Q: The target is a thioesterase domain-containing protein from Burkholderiales.

Target sequence: MASLGDLYCRREGDAITIAMRMADQHTNMRGIVHGGMLASLADSALGLGLTMSCEGRNSFVTVNLGSDFLDAARPGDWVEAHVRIGRIGARVAFAECDLMVGERRILRASGVFAVMKALTAAQLDAGY

Starting minibinder: SPSPFFPLKELMSFGRQLATMPREEAERMIVRKAHELAAGHPGLSPDERRRFIRENIQFLRAAVEEARREREAQ

A: All structures and effects described here come from computation, not from experiment.

Q: Step 1 is p.Arg69Asp, in the binder's third helix. Is it correct to say that this variant is predicted to outperform its parent, the starting design?

A: Incorrect; it is predicted to underperform. The edit reverses a charge, but neither design can be placed reliably on the target, so contacts cannot explain the loss.

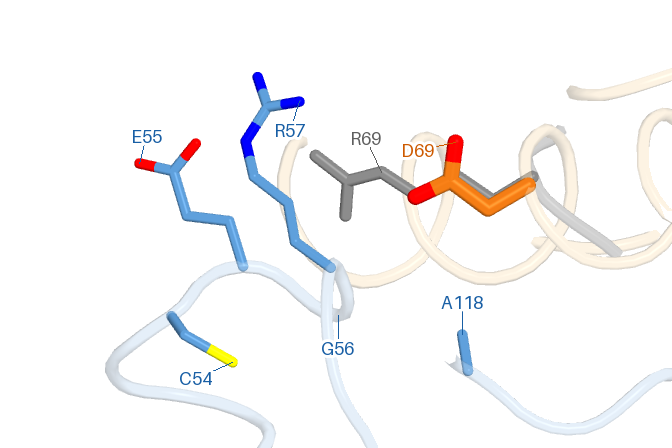
The p.Arg69Asp edit near target Glu55, Gly56 and Arg57, with the old side chain gray, the new one orange and target residues blue. Throughout, dashed lines are the polar contacts of just the one model drawn; the description keeps to bonds found in a majority of the models.

Q: Would the binder bind better or worse after p.Phe6Tyr/p.Arg69Pro, in its opening loop and third helix?

A: Worse, the prediction says, and the binding position remains uncertain. Proline can disrupt a helix, but either edit could be responsible.

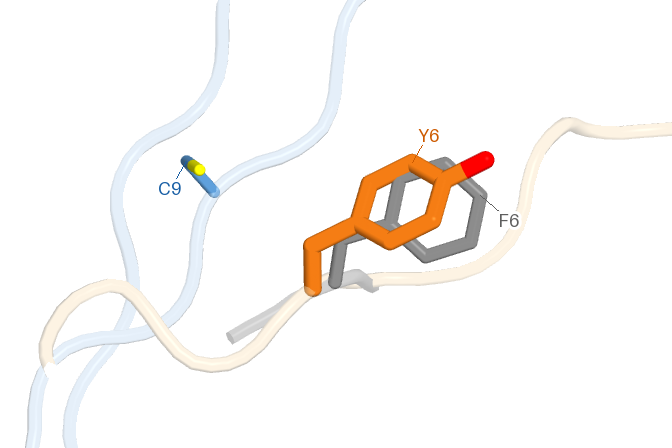
The p.Phe6Tyr edit beside target Cys9.

Q: Sort the loop edit p.Phe5Tyr into one of three bins: stronger binder, weaker binder, or no change.

A: Weaker binder, as modelled. The ring gains a polar hydroxyl, but without a dependable complex its surroundings are unknown.

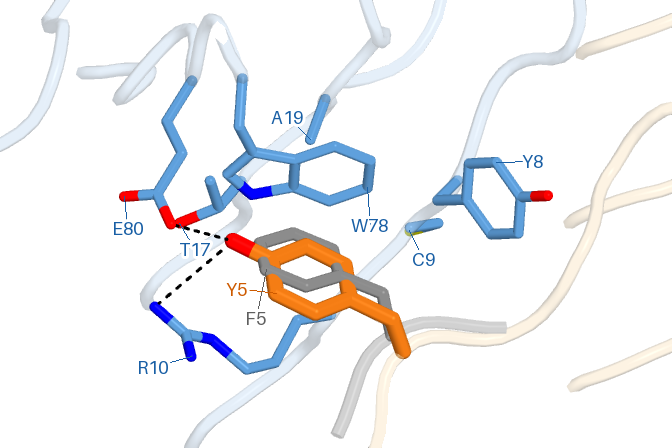
The p.Phe5Tyr edit among target Tyr8, Arg10, Trp78 and Glu80.

Q: Does p.Phe59Asp, in the third helix, outperform the parent?

A: No, it is expected to underperform, so the starting design stays. Trading a hydrophobic ring for a small acid could harm folding or binding; there are no trustworthy contacts to tell which.

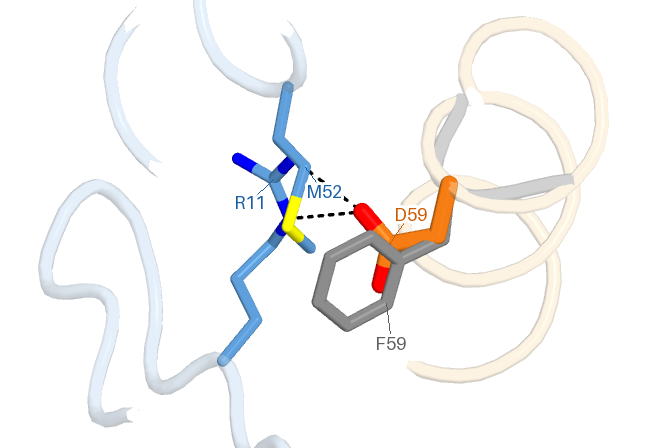
The p.Phe59Asp edit near target Arg11 and Met52, with the old binder laid onto the new pose.

Q: Would binding be better or worse after p.Gln58Arg, one position earlier?

A: Far better, by prediction, and this becomes the parent. The binder now settles into a defined position. Its Arg58 forms salt bridges with target Asp14 and Glu55 and hydrogen-bonds to the backbone of target Gly13. A long, positive side chain plausibly suits these acidic loops well enough to offset the like charge of target Arg11 nearby.

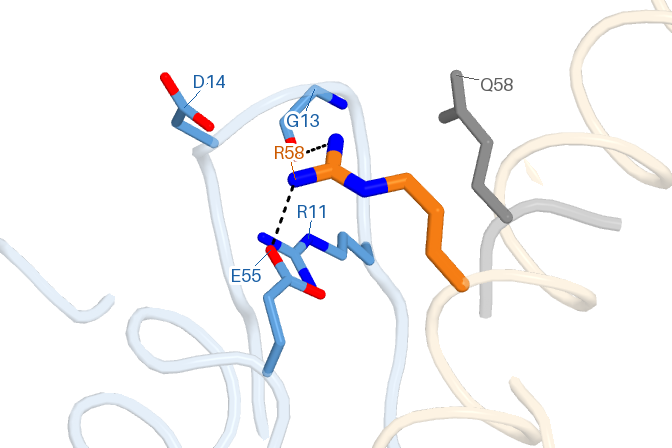
The p.Gln58Arg edit with target Arg11, Gly13, Asp14 and Glu55.

Q: Step 6 is p.Ser3Leu/p.Glu72Ala. In the binder's loop, Ser3 rests on target Arg10 and has backbone hydrogen bonds to it and target Glu12. In the third helix, Glu72 grazes target Leu119. Stronger, weaker, or no change?

A: A much stronger predicted binder, and both edits carry forward. Leu3 keeps those hydrogen bonds and lies against target Glu12, while Ala72 brushes target Leu119 and Gln123. Binder Arg58 gains packing against target Arg11, and binder Phe59 loses it with target Arg10 and Arg11. Leucine may cover the target's surface better, but neither edit can be credited separately.

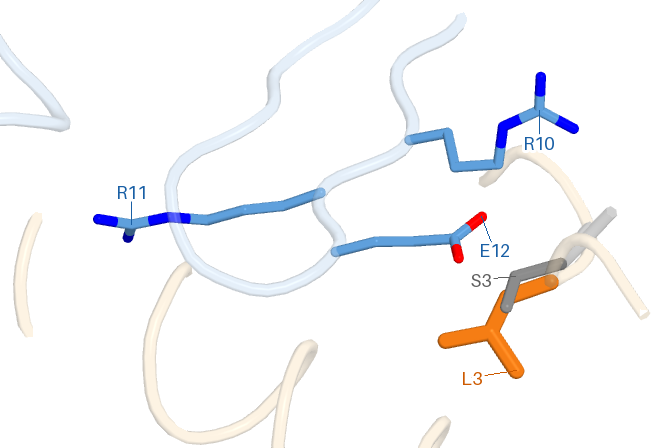
The p.Ser3Leu edit beside target Arg10, Arg11 and Glu12.

Q: Binder Phe6 lies against target Cys9, their backbones hydrogen-bonded, and binder Met21, in a loop, just reaches target Tyr128. Is it correct that p.Phe6Tyr/p.Met21Arg outperforms the parent?

A: Incorrect; its computed binding is weaker. Tyr6 keeps those contacts and adds target Arg10, Arg21 has no lasting partner, and binder Glu65 comes away from target Arg57. Tyr6 now appears in two losing pairs, which casts suspicion on it without isolating it.

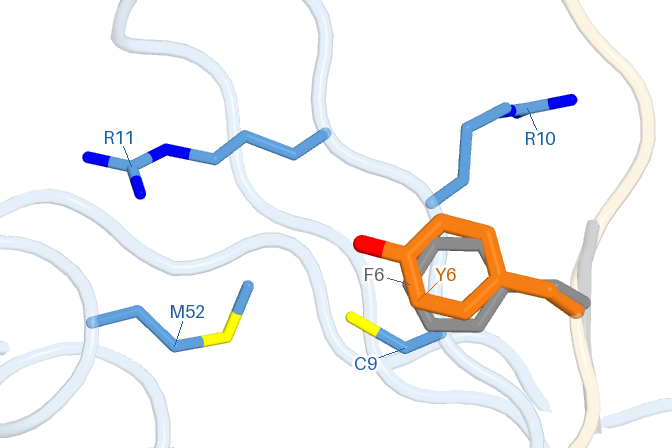
The p.Phe6Tyr edit with target Cys9, Arg10, Arg11 and Met52.

Q: Binder Leu3 leans on target Glu12, with backbone hydrogen bonds to it and target Arg10. Better or worse after p.Leu3Tyr?

A: Worse, apparently, in the model. Tyr3 covers both target residues but loses the bond to Glu12. Binder Ser1 and Phe59 gain contacts, while binder Phe6 and Leu8 lose packing with target Cys9, as does binder Ala62 with target Met52. The bulky ring may shift how the loop sits.

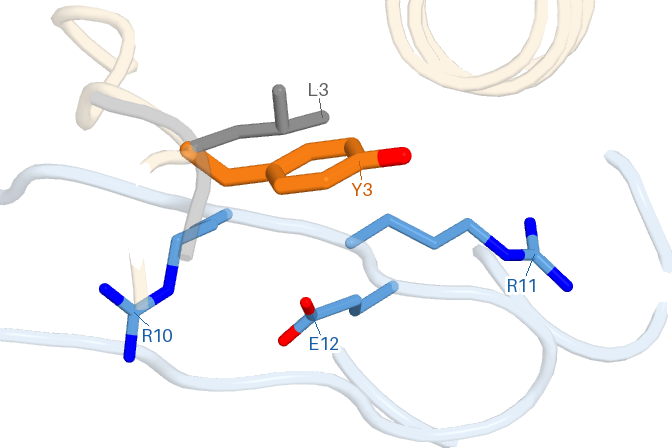
The p.Leu3Tyr edit beside target Arg10, Arg11 and Glu12.

Q: Glu66, in the binder's third helix, sits against target Thr51 and shares a backbone hydrogen bond with target Gly56. Which bin takes p.Glu66Val?

A: No change in predicted binding, so the parent stays. Val66 only skims those residues. Binder Phe59 gains packing with target Arg10 and Arg11, while some packing with target Cys9 and Met52 disappears, so gains and losses may cancel.

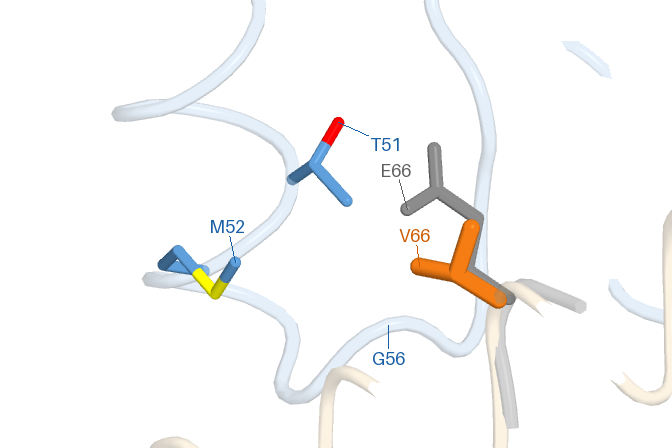
The p.Glu66Val edit near target Thr51, Met52 and Gly56.

Q: Step 10, p.Phe6His, replaces the loop ring that rests on target Cys9. Does it outperform the parent?

A: No, it is predicted to underperform. His6 keeps the backbone hydrogen bond but loses the packing, even as binder Phe59 and Arg69 gain contacts with target Arg11 and Asn58, respectively. A more polar ring may fit this spot poorly.

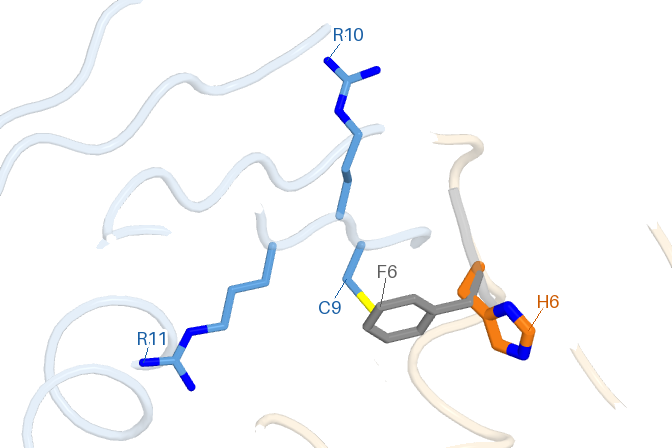
The p.Phe6His edit with target Cys9, Arg10 and Arg11.

Q: Binder Phe59 contacts target Cys9 and Met52, and binder Glu66 still meets target Thr51 and Gly56. Better or worse after p.Phe59Met/p.Glu66Val?

A: Better, as computed, and the pair joins the parent. Met59 reaches target Cys9, Arg10, Arg11 and Met52, while Val66 makes only glancing contact. Binder Lys9 gains a salt bridge to target Asp6, though binder Arg58 loses its bridge to target Asp14, and binder Phe6 and Leu8 stop packing against target Cys9. Since p.Glu66Val alone is neutral, methionine probably drives the gain, its flexible chain perhaps fitting between the target's strand and helix better than a rigid ring.

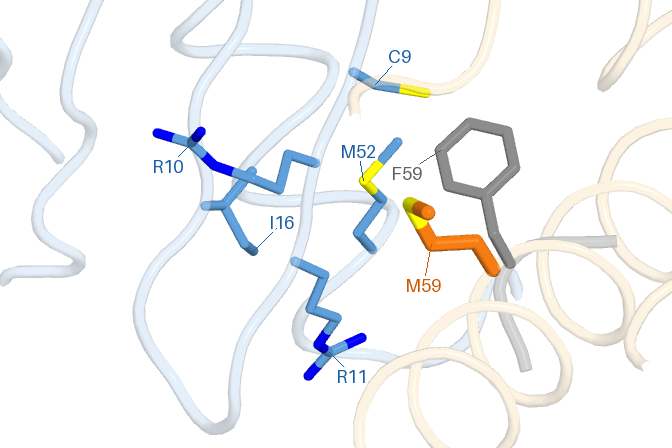
The p.Phe59Met edit among target Cys9, Arg10, Arg11 and Met52.

Q: Arg51, in the binder's third helix, forms a salt bridge with target Glu12. Is p.Arg51Glu stronger, weaker, or no change?

A: No change is predicted, and the parent stays. Glu51 hardly meets target Glu12. The lost bridge seems to contribute little, as is common for charge pairs exposed to water.

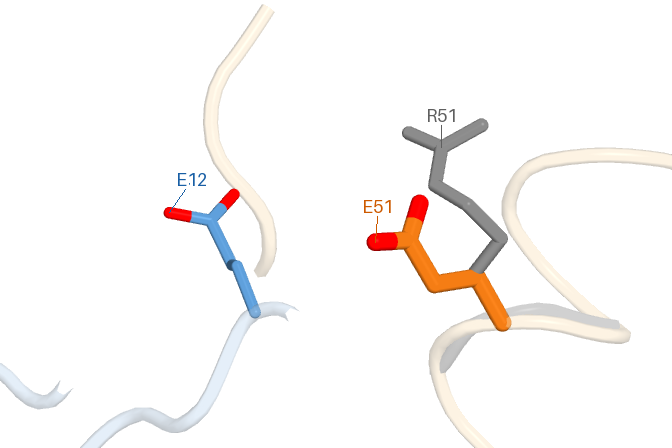
The p.Arg51Glu edit beside target Glu12.

Q: Binder Arg71, late in that helix, brushes target Gly127 and Tyr128. Is it correct that p.Arg71Val outperforms the parent?

A: Incorrect; modelled performance is on par, and the edit is not kept. Val71 has no persistent target contact, suggesting that those light touches are dispensable.

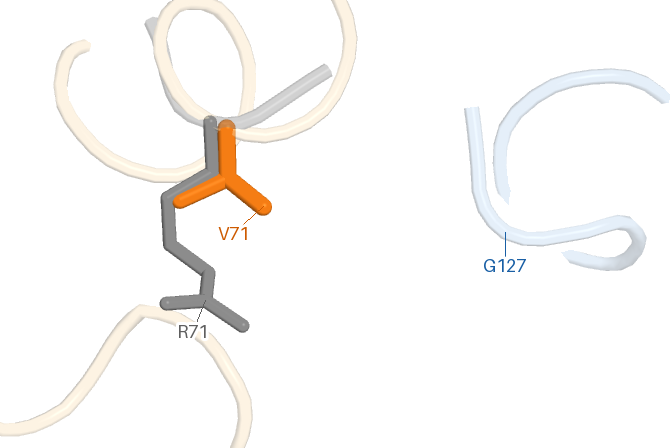
The p.Arg71Val edit near target Gly127.

Q: Nearby, binder Ala73 has no regular partner on the target. Better or worse after p.Ala73Trp?

A: Neither; binding is expected to be similar, so alanine stays. Trp73 rests on target Leu119 and forms a backbone hydrogen bond with target Tyr128. The contacts alone do not explain why this brings no benefit.

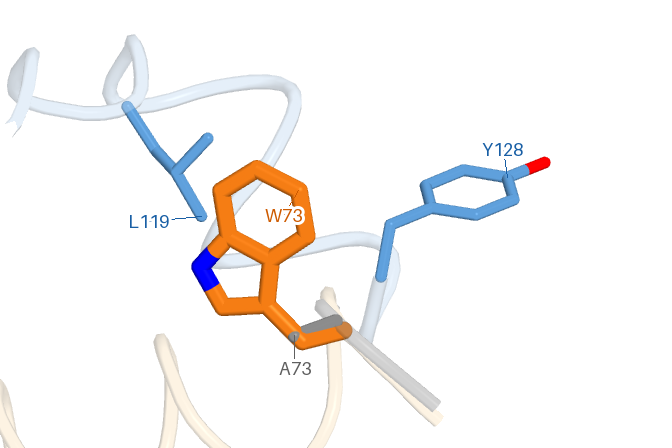
The p.Ala73Trp edit with target Leu119 and Tyr128.

Q: In the same helix, binder Arg68 lies against target Leu124 and bridges to target Asp125, while binder Ala72 grazes target Leu119, Gln123 and Gly127. Which bin takes p.Arg68Asn/p.Ala72Asp?

A: No change, by prediction, and neither edit is kept. Both new residues lack stable target contacts. Binder Arg23 also loses its salt bridge to target Asp125, and binder Met59 its packing with target Cys9 and Arg10. The target's C-terminal stretch appears to supply little of the grip.

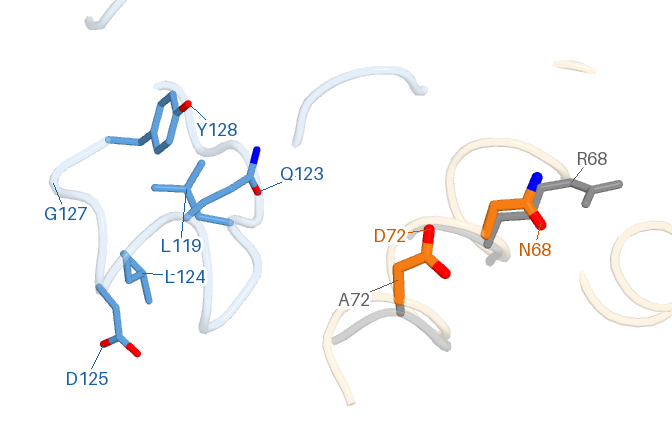
The p.Arg68Asn/p.Ala72Asp edits near target Leu119, Gln123, Leu124 and Asp125.

Q: Phe5, in the binder's loop, nestles among target Tyr8, Cys9, Arg10, Thr17, Ala19, Trp78 and Glu80. Does p.Phe5Trp outperform the parent?

A: No, computed performance is on par, so phenylalanine stays. Trp5 touches the same residues. This face of the target's strands seems to accept either hydrophobic ring, although the earlier loss with tyrosine warns that not every aromatic will do.

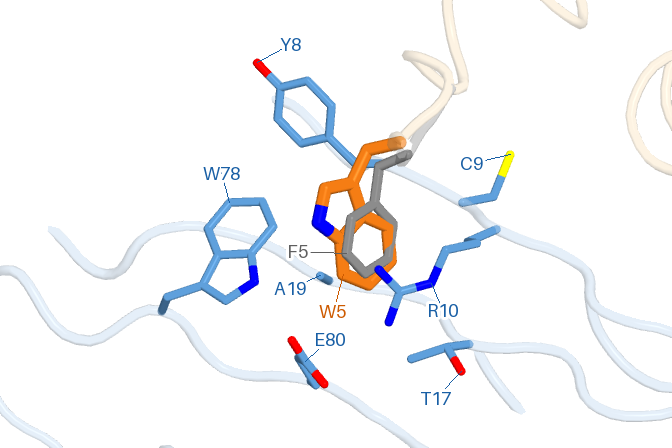
The p.Phe5Trp edit among target Tyr8, Arg10, Thr17, Ala19 and Trp78.

Q: Binder Pro2, in the loop, skims target Arg10. Binder Arg58 lies along target Arg11, hydrogen-bonds to target Gly13 and bridges to target Glu55. Better or worse after p.Pro2Lys/p.Arg58Lys?

A: Neither; predicted binding is similar, and the parent stands. Lys2 and Lys58 rest against target Arg10 and Arg11, respectively, despite the like charges. The hydrogen bond and salt bridge vanish, so length and positive charge at binder position 58 may matter more than those particular bonds, unless Lys2 masks a loss.

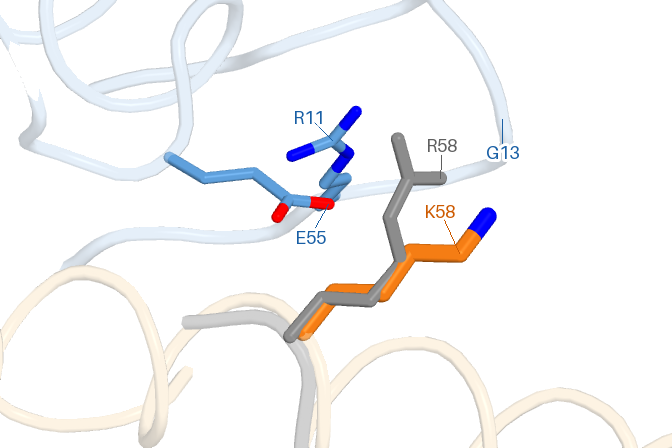
The p.Arg58Lys edit with target Arg11, Gly13 and Glu55.

Q: In this parent, binder Phe6 has just its backbone hydrogen bond with target Cys9. Sort p.Phe6Thr: stronger, weaker, or no change?

A: Stronger binder, as modelled, and it becomes the parent. Thr6 keeps the bond, and binder Leu8 and Leu11 now close against target Cys9. Unlike the rings tried here, threonine is small and beta-branched, so it may favor a strand-like backbone while leaving room for the leucines.

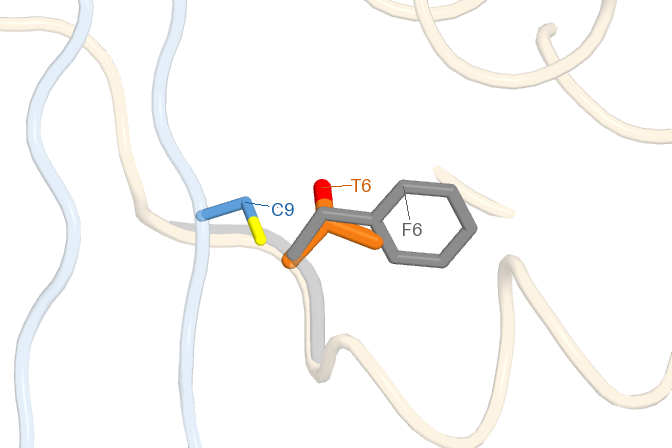
The p.Phe6Thr edit beside target Cys9.

Q: Binder Phe5 still occupies the patch around target Tyr8 and Trp78, and binder Arg71 brushes target Gly127 and Tyr128. Is it correct that p.Phe5Trp/p.Arg71Leu outperforms the parent?

A: Incorrect; the prediction puts them on par, and the parent stays. Trp5 keeps the same partners and Leu71 holds none, consistent with the neutral tryptophan and valine edits at these positions.

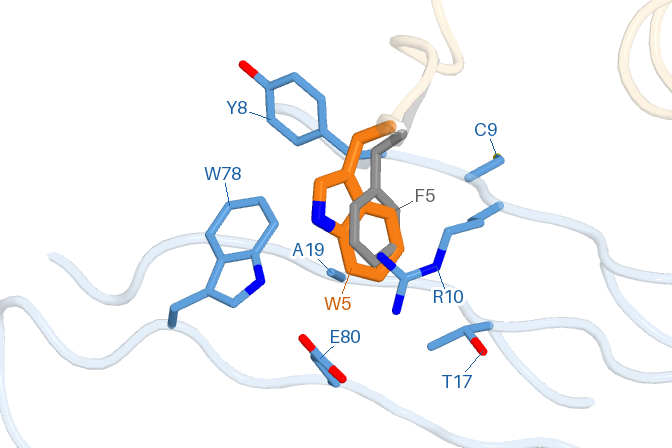
The p.Phe5Trp edit with target Tyr8, Cys9, Trp78 and Glu80.

Q: Which design ranks highest overall?

A: The one carrying p.Ser3Leu/p.Phe6Thr/p.Gln58Arg/p.Phe59Met/p.Glu66Val/p.Glu72Ala. It is predicted to bind far better than the start, with a confidently modelled interface.

Its sequence: SPLPFTPLKELMSFGRQLATMPREEAERMIVRKAHELAAGHPGLSPDERRRFIRENIRMLRAAVEVARRERAAQ

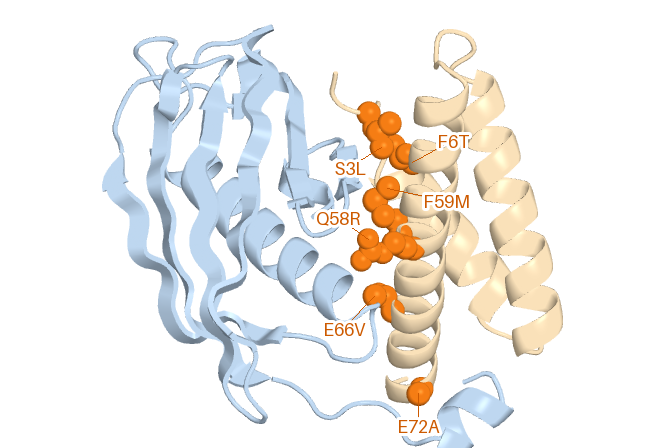
The whole final complex, with the target pale blue, the binder pale orange and side chains that differ from the start as orange spheres.

Q: What does this target want from a binder?

A: The predictions favor a binder segment that runs along target residues Leu7 to Glu12, held by backbone hydrogen bonds from binder positions 3, 6 and 8. The preferred binder has leucine at 3, phenylalanine or tryptophan at 5 and compact threonine at 6, with Leu8 and Leu11 covering target Cys9. From the third helix, they favor a long positive residue at 58, near target Gly13 and Glu55, and flexible, hydrophobic methionine at 59, against target Met52 and the neighboring strand.

They disfavor tyrosine at binder position 3 and histidine, possibly also tyrosine, at 6. Tyrosine at 5 and aspartate at 59 or 69 also rank lower, though without a reliable structure to show why. Edits at binder positions 51, 68, 71 and 73 leave predicted binding about the same, so extra contacts with the target's C-terminal end look less useful than a close fit along its strand.